Mutations at a nanobody's interface with a pyridoxamine 5'-phosphate oxidase domain protein

The target was a pyridoxamine 5'-phosphate oxidase N-terminal domain-containing protein from the Terrabacteria group: MTTLQEAFELARADQGLAVVATLRADGTIQSSVVNTGVLEHPVTGETVLAFVAHGKVKLANLRTRPQATTTFRRGWQWATVEGRAELAGPDDPQPWLDSERLRLLLREIFVAAGGTHDDWSEFDRVMDADRRTAVLVRPDRIYSNPVAQTSEATGT

The starting binder was a nanobody: QVQLVESGGGLVQAGGSLRLSCAASGIDFSLEALAWYRQDPGKQRALVARIVIAGNTKYDDSVKGRFTISRDNAKNTVHLQMNSLKPEDTAVYYCNARWGRIGLNYWGQGTQVTVSS

The predicted pose of the binder on its target:
């Protein structure tokens, strides 16, 4: 059984880059690339997959249809995380999150995605100006191709 | 200015009980994960008990069934009820409030717990 940490490991060295798919109202799929990280949910302590977004279509999809499917790949290896998104941002308020905690959460996600920054005030200003939103995905199902060292021999 | 102030430590005989309390000013405990850590001489601080915002708890195996962490957000306090105390529970106990891995991380001054035979 593939864990979230194991799936994320495929992208750890590549700033957590992953393809995320969301559902439009007409049932079609929208895909985009995001920088993901793994962190503990601030309220529940559960391990979640997270990314920062401000794309209007992706956020609109997730507000009404919270299914988010995220795929990591590295060469021939891949892993997919199916889950449900929780949004936290200036347009998606949460009772557990004030403005200071939102700034901290966006920093947490950035660092979890492998980011480094030497001026957190500048980071916060940019995130606020862009109205950046935290997307926290609780995994429902995680799957991958077979273990790379032996699975490549099967040719499937 | 954030301050966490522990109380309730002291000397107790084995088998006895203590209740540690931690009161905070300058920070809202309802927005924090709270914990008690212990430190033995020459060692790093070790987690004893943790309570997240949602109320879920986690305990070190050595204290399960004997210690209970609880929070009172209205009073801005966190407690550790320590029952069936053993000499190996002797340590300095620290209150901790944390938000995230790199975000906020505050510590109290520590309170000594000494359990005699």

The target site comprised a strand-and-loop segment from Glu40 to Gly45, loop residues Leu97 and Asp98, and a helical surface of Arg101, Leu104, Leu105, Arg107, Glu108, Val111 and Trp120. Numbering runs sequentially along each chain, and every mutation was in the nanobody. All structures and binding effects described here were computed, not measured.

1. The first design put arginine in place of Leu31 (CDR1), threonine in place of Val52 (CDR2) and histidine in place of Arg101 (CDR3). The old residues had respectively packed against target Arg101, packed against target Thr44 and made a backbone hydrogen bond to target Glu108. Predicted affinity was higher, and this became the running best. Arg31 formed a salt bridge with target Asp98, despite lying near the like-charged target Arg101. Thr52 and nanobody Asn56 gained hydrogen bonds to the target backbone at Val43 and Thr44, while His101 kept the bond to Glu108. The added polar contacts probably helped.

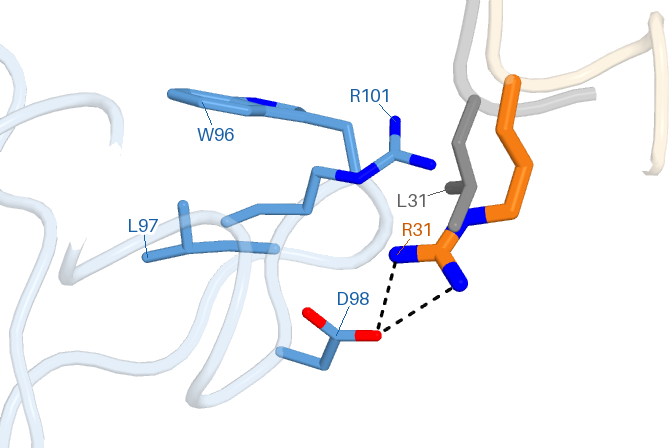
Arginine (orange) in place of Leu31 (gray), beside target Asp98 and Arg101 (blue). The close-ups each come from a single predicted structure, whose polar contacts are dashed; the text counts only contacts that most of the models share.

2. Tyrosine went in place of Arg31, the partner of target Asp98, and asparagine in place of Gly100 (CDR3), which grazed target Glu108. The calculation strongly disfavored the pair and gave no reliable binding pose. Losing the salt bridge or the glycine's flexibility could have been responsible.

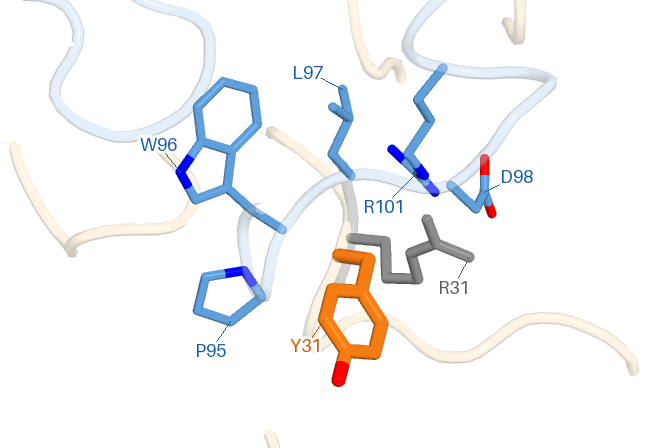
Tyrosine in place of Arg31, near target Asp98 and Arg101.

3. This design had tyrosine in place of Arg50 (CDR2), aspartate in place of Gly103 and phenylalanine in place of Leu104 (both CDR3). The originals had contacted target Glu40, Glu108 and Leu104, respectively. Predicted affinity was far lower, and the pose was uncertain. Tyrosine could not maintain Arg50's salt bridge, and aspartate may have repelled Glu108.

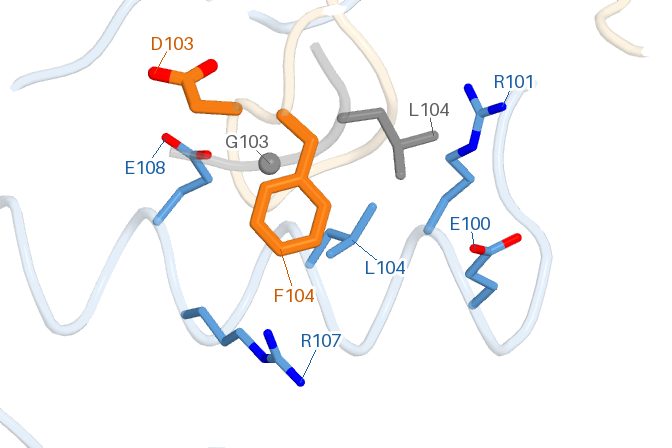
Phenylalanine in place of Leu104 and aspartate in place of Gly103, overlaid on the earlier pose near target Leu104 and Glu108.

4. Arginine was put in place of both Gly100 and Gly103, which bordered target Glu108. The design was heavily disfavored by the calculation, with no dependable pose. Despite the acid nearby, two long side chains may have been too much for this loop.

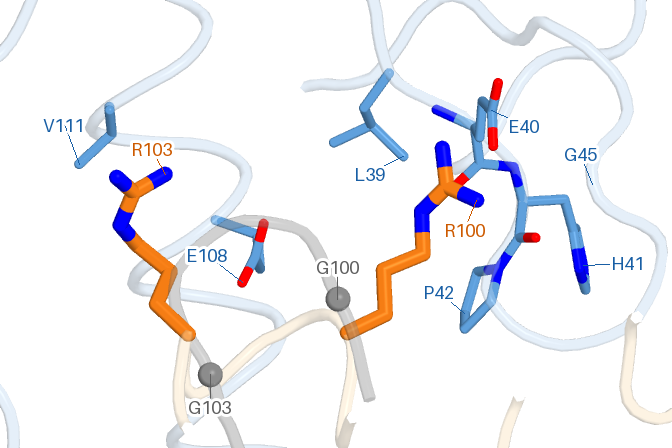
Arginines in place of Gly100 and Gly103, superposed on the earlier pose with target Glu40 and Glu108.

5. Aspartate went in place of Ile102 (CDR3), which packed against target Arg107, Glu108 and Val111, and glutamine in place of Leu104, which met the target's own Leu104. Predicted affinity fell sharply, and no pose could be trusted. Polar groups probably suited these packing positions poorly, especially an acid beside Glu108.

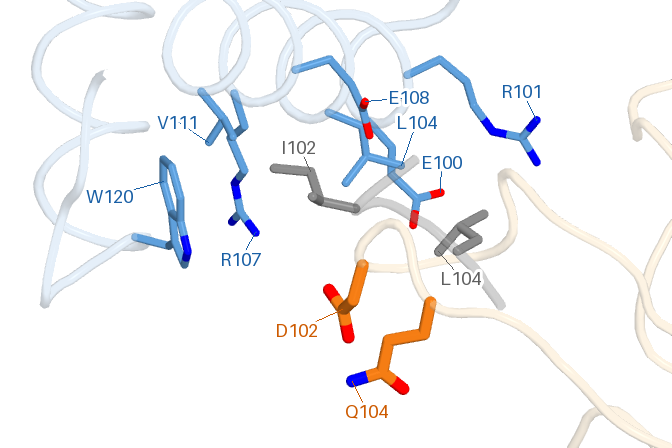
Aspartate in place of Ile102 and glutamine in place of Leu104, laid over the earlier pose near target Leu104, Glu108 and Val111.

6. The sole mutation was leucine in place of Arg31, which touched target Asp98 and Arg101. The calculation disfavored this reversion. Leucine only brushed Arg101 and could not pair with Asp98, suggesting that Arg31 had contributed to the first design's gain.

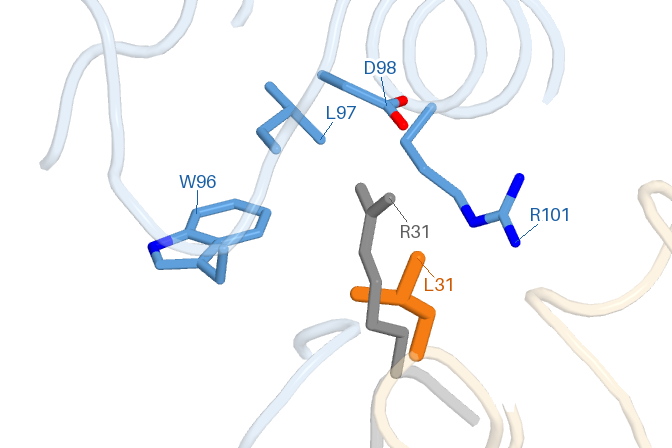
Leucine in place of Arg31, beside target Asp98 and Arg101.

7. Asparagine went in place of Ile53 (CDR2), which packed against target Val43 and shared a backbone hydrogen bond with it, and leucine in place of Ile102, next to target Val111. Predicted affinity was much lower, without a credible pose. Either polarity at 53 or altered branching at 102 might have spoiled the packing.

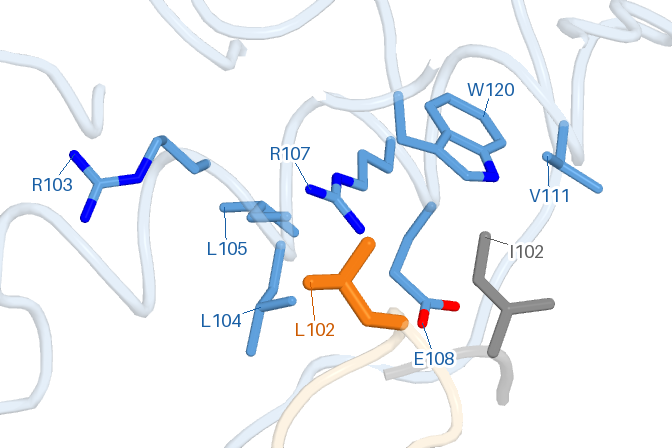
Leucine in place of Ile102, overlaid on the earlier pose among target Arg107, Glu108 and Val111.

8. This design carried tyrosine in place of Ile53, phenylalanine in place of Trp99 (CDR3) and glutamate in place of Ile102. The isoleucines had touched target Val43 and Val111, and the tryptophan target Pro42, Arg101, Leu104 and Leu105. The calculation strongly disfavored it and left its placement unresolved. Three packing contacts had changed together, so none could be singled out.

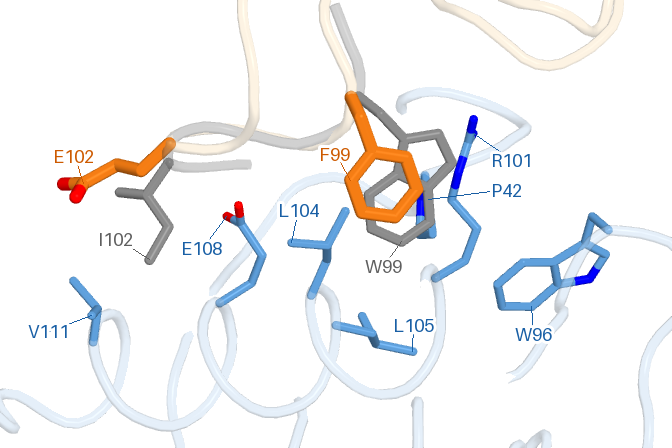
Glutamate in place of Ile102 and phenylalanine in place of Trp99, superposed on the earlier pose near target Pro42, Leu105 and Glu108.

9. Phenylalanine was put in place of Ala33 (CDR1), which had no consistent contact with the target. The mutation was favored by the calculation and joined the running best. The ring packed against target Pro42, Val43 and Gly45, apparently covering surface that alanine could not reach.

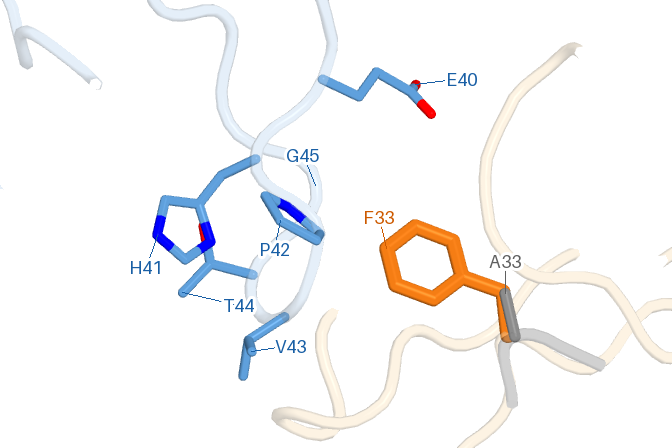
Phenylalanine in place of Ala33, beside target Pro42, Val43 and Gly45.

10. Tyrosine went in place of Glu32 (CDR1), which formed a salt bridge with target Arg101, and serine in place of Gly103, by now only lightly touching target Leu104 and Glu108. Predicted affinity was higher, and both mutations were carried forward. Tyr32 scarcely reached Arg101, but Ser103 packed against Leu104 and hydrogen-bonded to Glu108 through both backbone and side chain. Serine seemed the likelier source of the gain, though it was not tested alone.

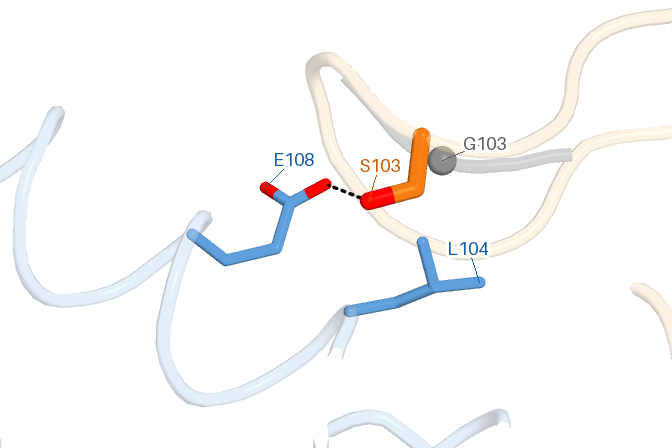
Serine in place of Gly103, next to target Leu104 and Glu108.

11. Arginine went in place of Ser103, which contacted target Leu104 and Glu108. Predicted affinity dropped steeply. The arginine lost serine's hydrogen bonds and lay near target Arg107, which probably repelled it. Nanobody Trp99 also shifted toward target Pro42 and Trp96, leaving Leu97, Leu104 and Leu105.

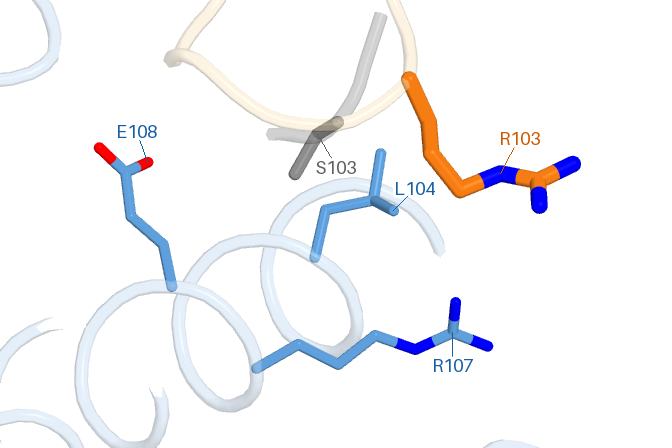
Arginine in place of Ser103, near target Arg107 and Glu108.

12. The next design put glutamine in place of Phe33, which covered target Pro42, Val43 and Gly45, and glycine in place of Ser103, bonded to target Glu108. It was disfavored by the calculation. Gln33 just grazed target Glu40, Gly103 just grazed target Leu104, and nanobody Ile102 lost its backbone bond to Glu108. Both mutations removed contacts and may have shared the cost.

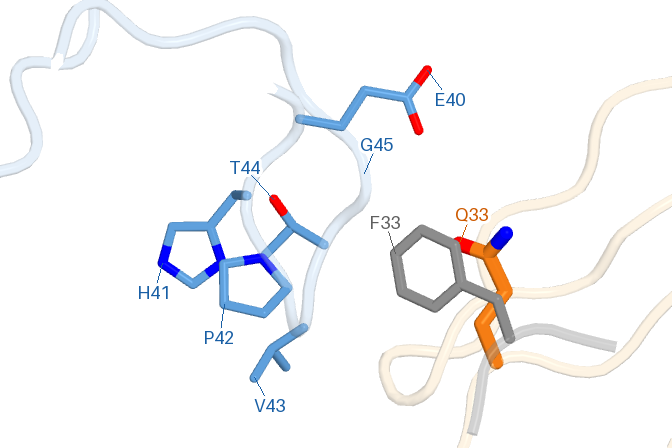
Glutamine in place of Phe33, beside target Glu40, Pro42 and Val43.

13. Valine went in place of Ile53, glutamate in place of Trp99 and serine in place of Gly100. The originals had touched target Val43, the patch around target Leu105, and target Glu108, respectively. Predicted affinity was far lower, and no convincing pose emerged. A charge on Trp99's largely hydrophobic patch was one plausible cause.

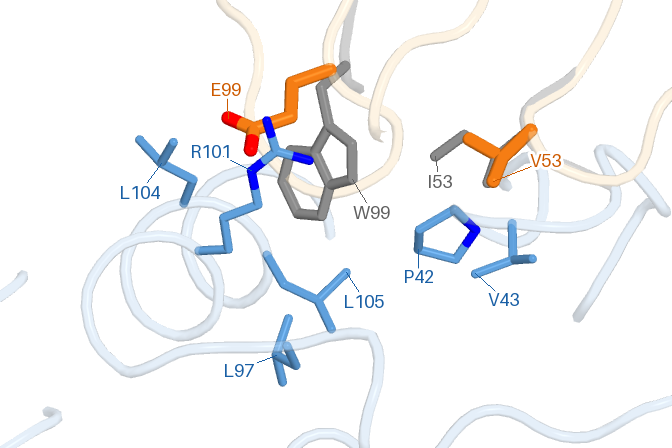
Glutamate in place of Trp99 and valine in place of Ile53, overlaid on the earlier pose with target Val43, Leu97 and Leu105.

14. This design had isoleucine in place of Phe33 and lysine in place of Ile53, both packed against target Val43, plus arginine in place of Gly100, near target Glu108. The calculation strongly disfavored it, yielding no reliable pose. Poorer packing on Val43 or crowding in CDR3 could explain this.

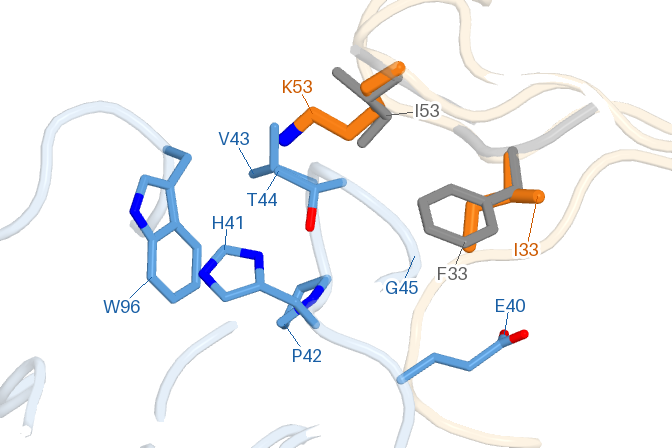
Isoleucine in place of Phe33 and lysine in place of Ile53, laid over the earlier pose at target Pro42 and Val43.

15. Arginine went in place of both Tyr32, which grazed target Arg101, and Ala54 (CDR2), which lay against target Val43 and Thr44. Phenylalanine went in place of Trp99, on the target's Leu105 patch. Predicted affinity was much lower, with the pose in doubt. Repulsion from Arg101, crowding at 54 and a smaller ring at 99 were all possible causes.

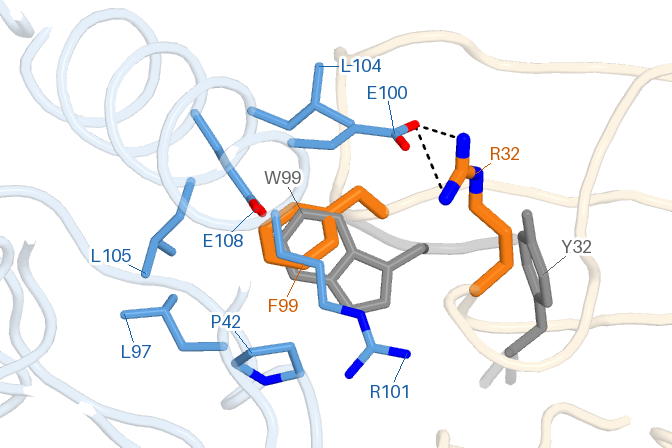
Phenylalanine in place of Trp99 and arginine in place of Tyr32, with target Pro42, Arg101 and Leu105.

16. Serine alone was put in place of Gly100, which barely reached target Glu108. This was strongly disfavored by the calculation. Ser100 made only glancing contacts, while nanobody Trp99 lost target Leu97 and Leu105, and nanobody His101 lost its bond to Glu108. Glycine probably permitted a loop shape that positioned its neighbors, which may also help explain the results of designs 2, 4, 13 and 14.

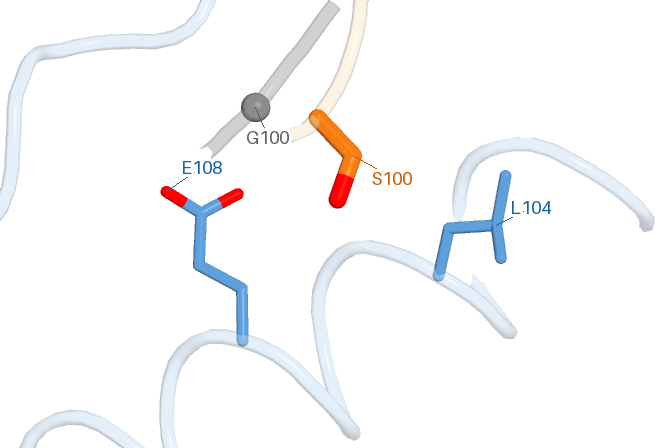
Serine in place of Gly100, near target Leu104 and Glu108.

Design 10 was the best overall, with a confidently modelled interface and far higher predicted affinity than the start. It carried Arg31, Tyr32, Phe33, Thr52, His101 and Ser103: QVQLVESGGGLVQAGGSLRLSCAASGIDFSRYFLAWYRQDPGKQRALVARITIAGNTKYDDSVKGRFTISRDNAKNTVHLQMNSLKPEDTAVYYCNARWGHISLNYWGQGTQVTVSS

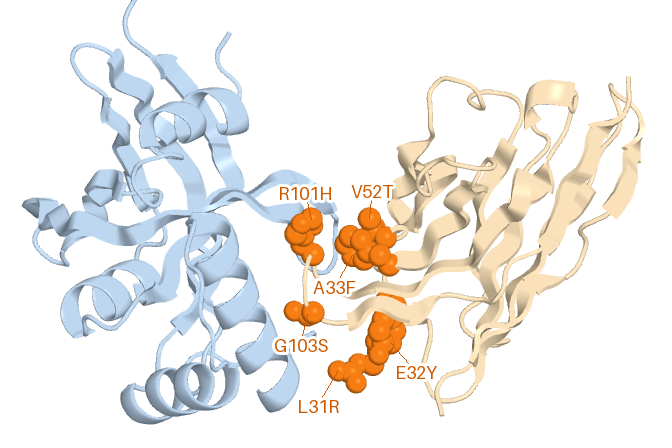
The final complex, with the target pale blue, the nanobody pale orange and side chains differing from the start as orange spheres.

Against this target, the predictions favored arginine at nanobody position 31 to pair with target Asp98, an aromatic ring at 33 over target Pro42 and Val43, and glycine at 100. A small hydrogen-bond donor at 103 appeared to suit target Glu108. The best model also used nanobody Thr52, Ile53, Ala54 and Asn56 to bond to the target backbone at Val43 and Thr44, and nanobody Arg50 and Arg98 to pair with target Glu40. Nanobody Trp99, Ile102 and Leu104 supplied hydrophobic packing on the helical surface, although none was mutated alone. The predictions argued against adding a side chain at 100 or placing arginine at 103 and, less conclusively, against polar or charged residues at 53, 99, 102 and 104.